The target is a bacterial thioredoxin-dependent peroxiredoxin.

Target sequence: MSSTAPTIANLGTQLEELAAGFAGNAPADVTASFGQAIEQLATSGILEQSLKAGESAPDFTLPNATGGEVHLADLLARGPVVLTFYRGEWCPWCNLTLRAYQAALPEFQRYGAQLVAISPQTPDNSLASATNKELTYPVLSDAGNSVARQYRLVYKFSDELKEATLKLGVDLQQFNGDDRWELPLAGTFVIGQDGKVKNAFVDASFMKRMEPSAILETLQQL

Starting minibinder sequence: DEDEEEKEEKFQELLRRLFRLLVAGPNDEENIRKLKEVAEEMRENGPDHRKYLAAIFRWNKGYYRIEKGNEKIRKELQRVVDKLEADDDDDD

Structure prediction before any mutation:
Amino acid sequence: MSSTAPTIANLGTQLEELAAGFAGNAPADVTASFGQAIEQLATSGILEQSLKAGESAPDFTLPNATGGEVHLADLLARGPVVLTFYRGEWCPWCNLTLRAYQAALPEFQRYGAQLVAISPQTPDNSLASATNKELTYPVLSDAGNSVARQYRLVYKFSDELKEATLKLGVDLQQFNGDDRWELPLAGTFVIGQDGKVKNAFVDASFMKRMEPSAILETLQQL
Amino acid sequence: DEDEEEKEEKFQELLRRLFRLLVAGPNDEENIRKLKEVAEEMRENGPDHRKYLAAIFRWNKGYYRIEKGNEKIRKELQRVVDKLEADDDDDD
Repeated sequence: MSSTAPTIANLGTQLEELAAGFAGNAPADVTASFGQAIEQLATSGILEQSLKAGESAPDFTLPNATGGEVHLADLLARGPVVLTFYRGEWCPWCNLTLRAYQAALPEFQRYGAQLVAISPQTPDNSLASATNKELTYPVLSDAGNSVARQYRLVYKFSDELKEATLKLGVDLQQFNGDDRWELPLAGTFVIGQDGKVKNAFVDASFMKRMEPSAILETLQQL
Repeated sequence: DEDEEEKEEKFQELLRRLFRLLVAGPNDEENIRKLKEVAEEMRENGPDHRKYLAAIFRWNKGYYRIEKGNEKIRKELQRVVDKLEADDDDDD
């Protein structure tokens, strides 16, 4: 087994490269609208209100993309849980992140942890996400962001952000099966077997994610 | 007016089709063919839309370089971008 950190040790660099490509190549009006939306989220209070380390992780039972259901309490009975909220298969930053976490999965498992991804996508679109990225961990569908709301991650798109998103060809209704135009902040939580959040990463920018090394460091200290 | 609304609706439809193909991954000849067909339809929709489309293709070319590293797909997307930009610069 290689002793080098998984490719996810370079996740931040890959996310920054992707962000630079977006800023330099995507339509300027779209990138400006996304930048304004990120700034508005950063100053809205949502980050201060999101679920924090030390709090109890809200329980859930959600459909798994490959069939059946996954119950958080059952996972926690077996070990710590790394829980990551993502936006959808349409989001390139999410795709890089989910692949990086897949590469790190053996390291998480050495410390007894399980990894689970959640999005508001319909089950069919969650299955496509798992299949296209060859993910072996559960990928769950959170219809209407019911669980994400309990983690206090949910925001609603402004008309301007909705228009910019549609200009990229992304129609959230087609992926989520509703017309709410709501998404979770793409947060990642390390949850101990006692049901408490041990570490949390939540950012206003959809282009930033918790480094696998930070996840692993948390798991090592449990 | 009605004609401009119809053109915008067509453009939005083409954008949705394009995006679904890009998300599915243009990882085989059939998907590449479909991408080129959508790009040709968008090229015929007007020069402002062609420039906007070129920007989206250029962005997605970068995505494939980072995530997949597939040189064949990268080259095909570059050819689409080159064609779209050449139509905007008739003098080239």

All structures and binding effects here are model predictions, and experiments might show something different.

Step 1 tests Y52E/W59S, and for this variant binding to the target probably deteriorates. Both positions lie in binder helix 3. In the starting design, Y52 rests against target P27 and K167 and hydrogen-bonds to the K167 backbone, while W59 nestles among target L18, G21, F22, N25, A26, P92 and W93. The variant cannot be placed reliably on the target. Serine would leave the tryptophan's largely nonpolar pocket unfilled, a plausible cause, but the effects of the two mutations cannot be separated. The starting design remains the parent, the running best on which the next step builds.

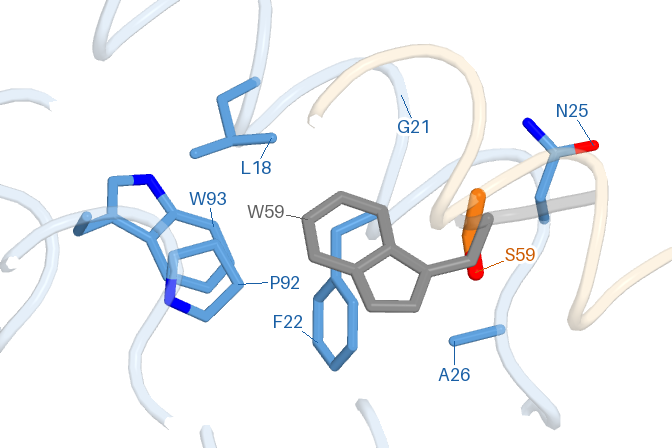
W59S, with the old side chain in gray, the new one in orange, and target residues including L18, F22, P92 and W93 in blue. The close-ups each come from a single predicted structure, whose polar contacts are dashed; a bond that most other predictions lack is treated as absent in the text.

What R16V/G25Q does in step 2 is boost predicted binding. In binder helix 1, R16 only grazes target G169, D171 and Q174, whereas the compact valine settles against G169 and D171. In the following loop, binder G25 has no lasting contact, and its replacement hydrogen-bonds to target N132. Other binder residues gain too: Q12 now lies against target L166 and bonds to its backbone, and R20 bonds to target N125. Helix 1 may simply be better seated, though neither mutation can be credited alone. Both are carried forward.

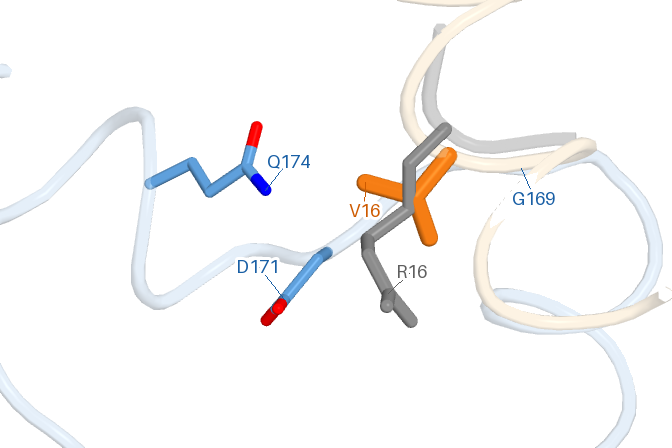
R16V beside target G169, D171 and Q174.

With R20Q/A55L, in step 3, predicted binding suffers badly. In the parent, R20 of helix 1 hydrogen-bonds to target N125 and leans on F175, and A55 of helix 3 sits against target P27. No dependable pose emerges for the variant. Glutamine may lack the arginine's reach, or leucine may crowd the proline where a methyl group fits, or both. Neither mutation is kept.

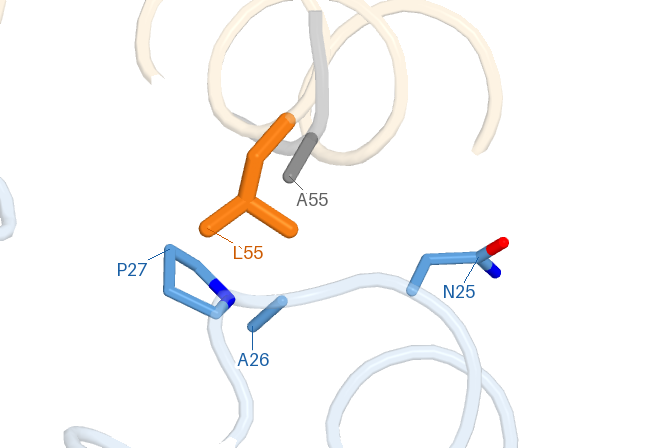
A55L near target N25, A26 and P27, with the variant overlaid on the parent's pose.

Step 4 brings I66E, which is predicted to hurt binding severely. Binder I66, at the end of helix 3, touches target Q14, E17, L18 and L96. The variant's placement is too uncertain to read contacts from, but the chemistry suggests a cause: glutamate would put a negative charge against the target's leucines and close to its acidic E17. The parent keeps isoleucine.

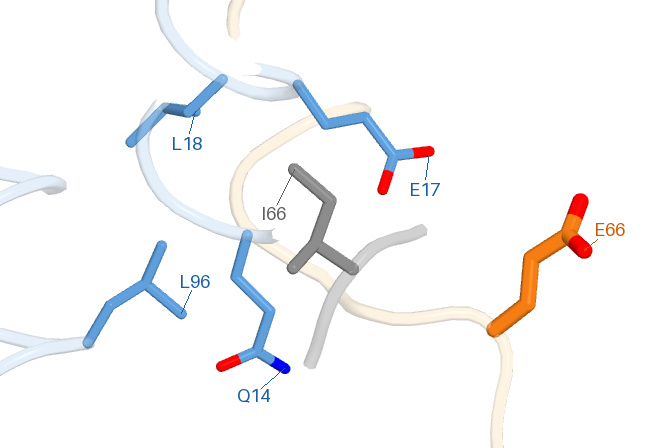
I66E superimposed on the parent's pose, with target Q14, E17, L18 and L96.

In step 5, the predicted effect of Q12S on target engagement is a large reduction relative to the parent. Q12, in binder helix 1, lies against target L166 and hydrogen-bonds to its backbone. With serine there, the binder finds no convincing position on the target. Serine can also form hydrogen bonds, so the likelier problem is that it is too short to reach L166. The mutation is dropped.

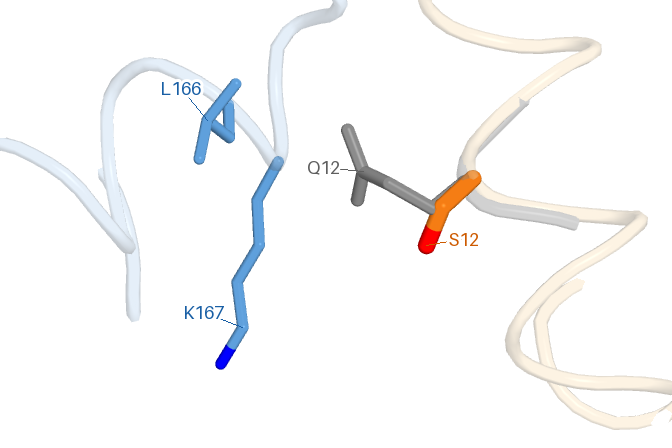
Q12S near target L166 and K167, with the variant placed in the parent's pose.

For the V16K/I66E variant of step 6, binding probably deteriorates sharply. The parent's V16 contacts target G169 and D171, and its I66 covers the patch around target L18 and L96. The variant swaps both nonpolar side chains for charged ones and yields no trustworthy complex. Because I66E alone already causes a large predicted loss, this step says little about lysine at position 16. The parent is unchanged.

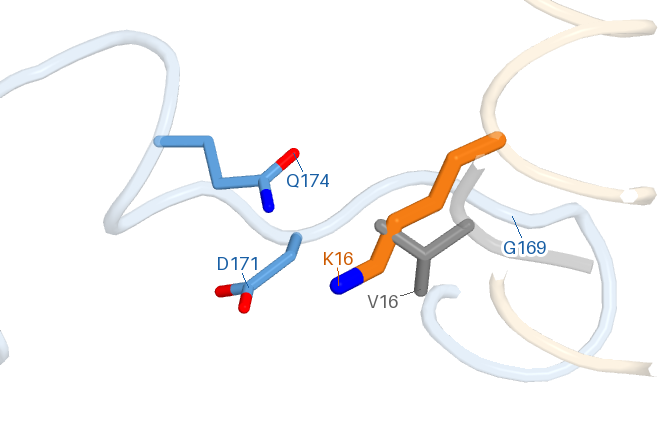
V16K alongside target G169, D171 and Q174.

What L15Y does in step 7 is greatly reduce predicted binding. L15, in binder helix 1, rests on target K167, a residue whose long hydrocarbon stem can suit a leucine. The tyrosine variant has no well-defined pose. Its larger, rigid ring and polar hydroxyl may not fit where the helix runs along this stretch of the target. Leucine stays.

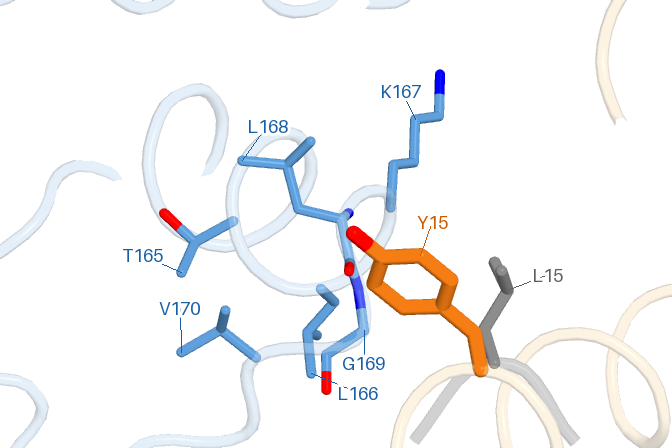
L15Y overlaid on the parent's pose, next to the target segment from T165 to V170.

As for V23K, in step 8, predicted binding suffers heavily. In the parent, V23 sits late in helix 1 against target E89 and F175. A lysine might be expected to pair with E89, but no reliable complex forms to show such a pairing. The site probably favors a compact nonpolar group next to the target's aromatic ring, where a long, charged side chain would be costly to bury. V23 is retained.

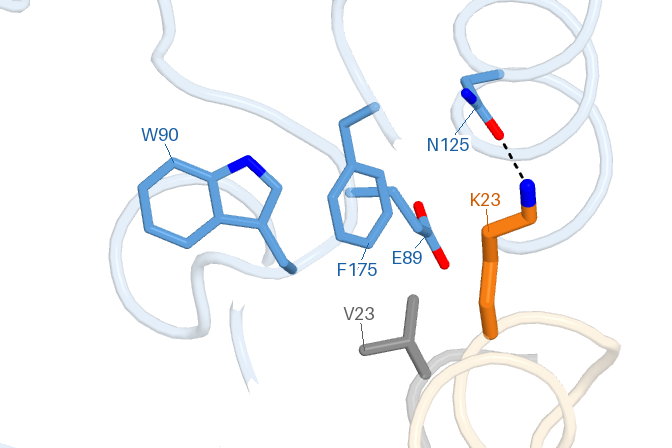
V23K among target E89, W90, N125 and F175.

Step 9 turns to F57L, which is predicted to help binding. This position in binder helix 3 makes no consistent contact with the target as either phenylalanine or leucine, so the contacts do not explain the gain. A change in the binder's internal packing is one possibility. F57L joins R16V/G25Q in the parent.

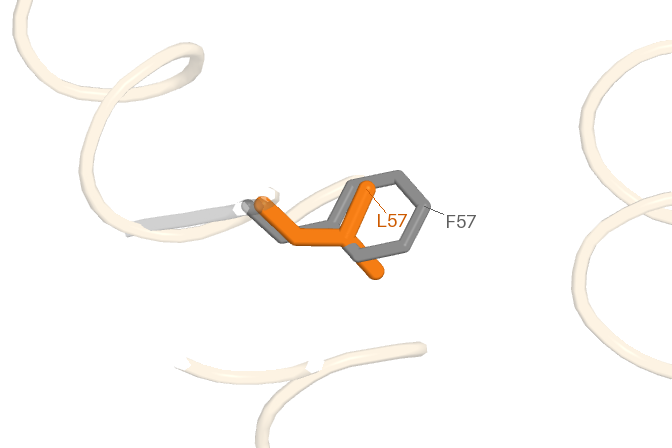
F57L in the binder, with no target residue near enough to be drawn.

In step 10, the computed effect of Y63E/I66E is much weaker engagement than the parent's. Binder Y63, in helix 3, lies against target L18 and P92 and hydrogen-bonds to N95. One turn along, I66 meets target E17, L18 and L96. The variant cannot be positioned with confidence, plausibly because it presents acidic groups to a mostly nonpolar surface. I66E could account for that by itself, so this step cannot establish the role of Y63E. Both are discarded.

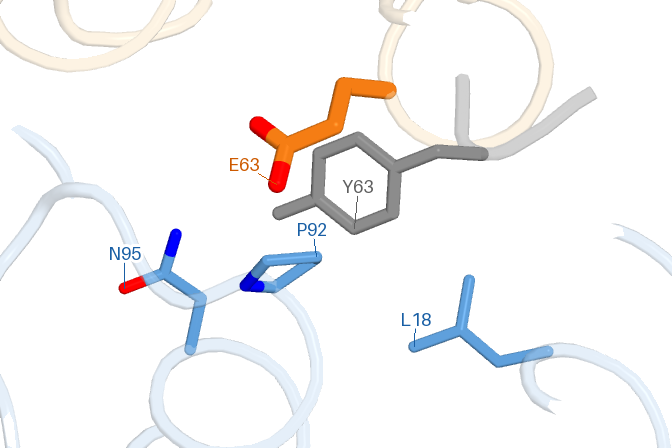
Y63E with target L18, P92 and N95, the variant superimposed on the parent's pose.

For the F19H variant of step 11, binding to the target probably improves. F19, in binder helix 1, fits against target W90, G169, V170 and F175. Histidine keeps all of these neighbors and adds a hydrogen bond to the G169 backbone. The likely advantage is a ring that still lies against the nonpolar residues while offering a polar edge to the backbone of the target's loop. F19H is carried forward.

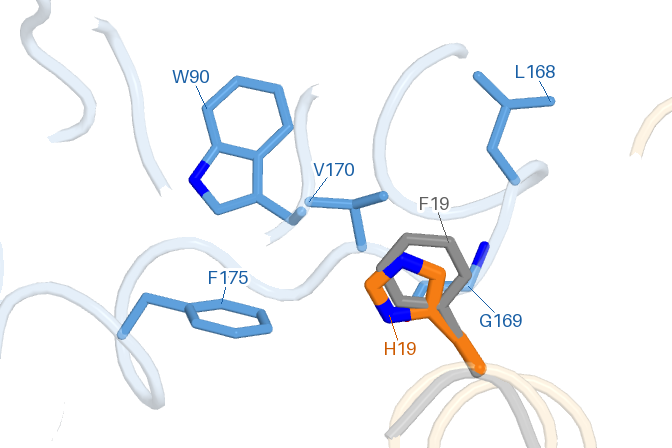
F19H surrounded by target W90, L168, G169, V170 and F175.

What N60R does in step 12 is reduce predicted binding. N60, in binder helix 3, has no stable contact with the target, and arginine only brushes target W90 and P92. Elsewhere, binder Q25 regains a hydrogen bond to target N132 that the current parent lacks, and binder Y63 reaches target L96. Against that, binder H19 loses its bond to the target's G169 backbone, binder I56 leaves target L168, and binder W59 leaves target N25. The long side chain seems to shift the interface while adding little of its own. It is not kept.

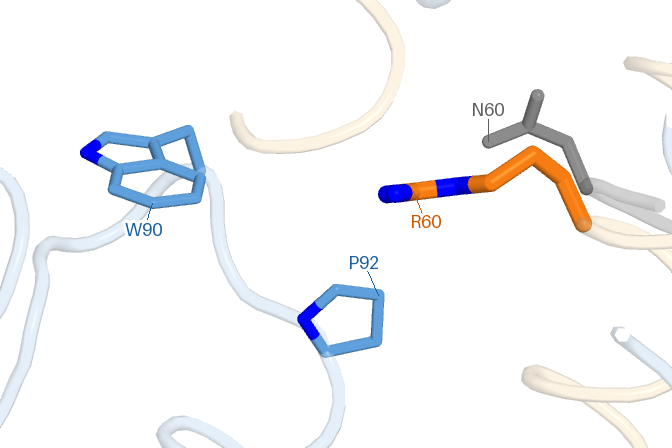
N60R near target W90 and P92.

On the matter of V23I, in step 13, predicted binding is essentially unaffected. Isoleucine preserves this helix 1 position's contacts with target E89 and F175 and also reaches W90. However, binder L15 loses touch with target L168 and G169, and the hydrogen bond from binder H19 to G169 disappears. The gains and losses may roughly cancel. Unlike lysine, a slightly larger nonpolar residue is tolerated here, but the parent keeps valine.

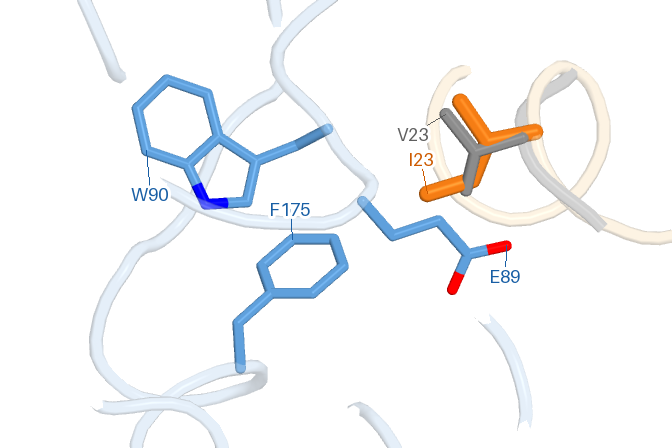
V23I beside target E89, W90 and F175.

Step 14 takes Y63E on its own, and it is predicted to hurt binding greatly. Where the binder's tyrosine covers target L18 and P92 and bonds to N95, glutamate only skims L18. The disturbance spreads to binder helix 1, where Q12 loses its bond to the target's L166 backbone and L15 loses contact with target L168 and G169. Y63E is therefore damaging even without I66E, probably because the tyrosine's ring and hydroxyl help position the whole binder. Tyrosine stays.

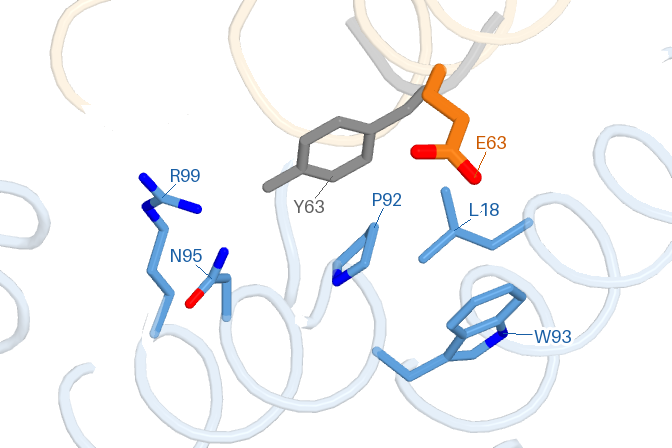
Y63E with target L18, P92, W93, N95 and R99.

In step 15, the predicted effect of Q12I/Y52H is improved engagement relative to the parent. In binder helix 1, isoleucine gives up the glutamine's hydrogen bond to the target's L166 backbone but rests against both L166 and K167. Together with Q12S, this suggests that enough bulk matters more here than that bond. In binder helix 3, histidine reproduces the tyrosine's contacts with target P27 and K167, including the backbone hydrogen bond. Neither mutation is tested alone, so the gain belongs to the pair, and both enter the parent.

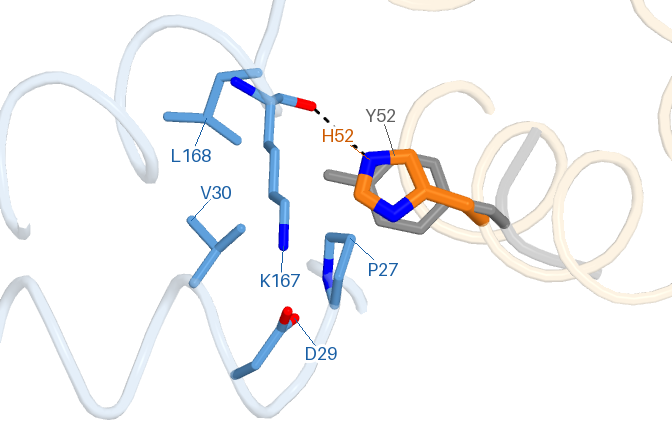
Y52H among target P27, D29, V30, K167 and L168.

Step 16 applies I66E to this new parent, and binding probably deteriorates steeply. Binder I66 contacts target Q14, E17, L18 and L96, whereas glutamate holds on to none of them. Binder Y63 also pulls away from target L18, binder E67 no longer lies against target R99, and the distant binder V23 loses target F175. The gains made elsewhere apparently cannot offset an acid at this nonpolar patch, and the mutation is rejected.

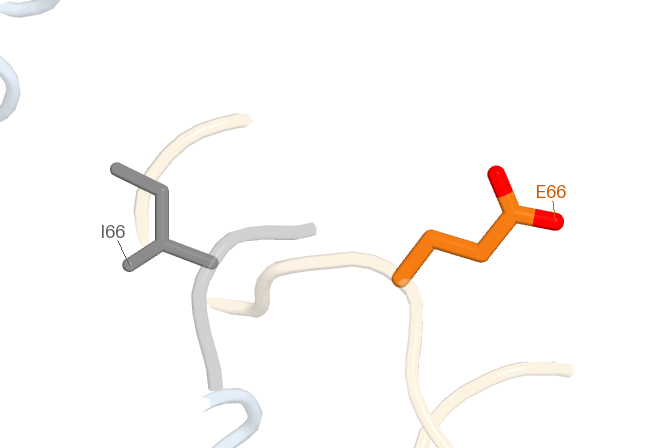
I66E with the parent overlaid on the variant's pose, where no target residue is close enough to be drawn.

The best design overall comes from step 15. It carries Q12I/R16V/F19H/G25Q/Y52H/F57L, has a confidently modelled interface, and is predicted to bind far better than the starting design.

Final sequence: DEDEEEKEEKFIELLVRLHRLLVAQPNDEENIRKLKEVAEEMRENGPDHRKHLAAILRWNKGYYRIEKGNEKIRKELQRVVDKLEADDDDDD

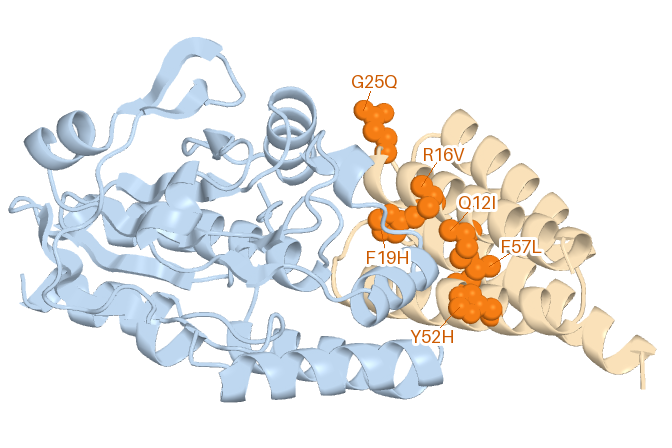
The whole final complex, with the target in pale blue, the binder in pale orange, and side chains that differ from the start as orange spheres.

The predictions favor a binder that meets this target with closely fitted, mostly nonpolar faces on helices 1 and 3. On helix 3, the clearest needs are tyrosine at 63, against target L18, P92 and N95, and a nonpolar residue such as isoleucine at 66, against target L18 and L96. Binder W59 in the pocket by target F22 and W93, and a small A55 by target P27, also look worth keeping, though each is changed only as part of a pair. Binder position 52 suits a ring that can hydrogen-bond to the target's K167 backbone. Binder E67 adds a salt bridge to target R99, whose value is untested.

On helix 1, the predictions favor enough bulk at 12 to reach target L166, leucine at 15, and valine or isoleucine at 23. Valine at 16 and arginine at 20 have support only from paired mutations. Histidine is preferred to phenylalanine at 19, although its bond to target G169 is absent from the final complex and may not be the whole reason. Positions away from the interface can matter too, as F57L shows. The changes the predictions disfavor are acids at 63 or 66, lysine at 23, tyrosine at 15, serine at 12 and arginine at 60.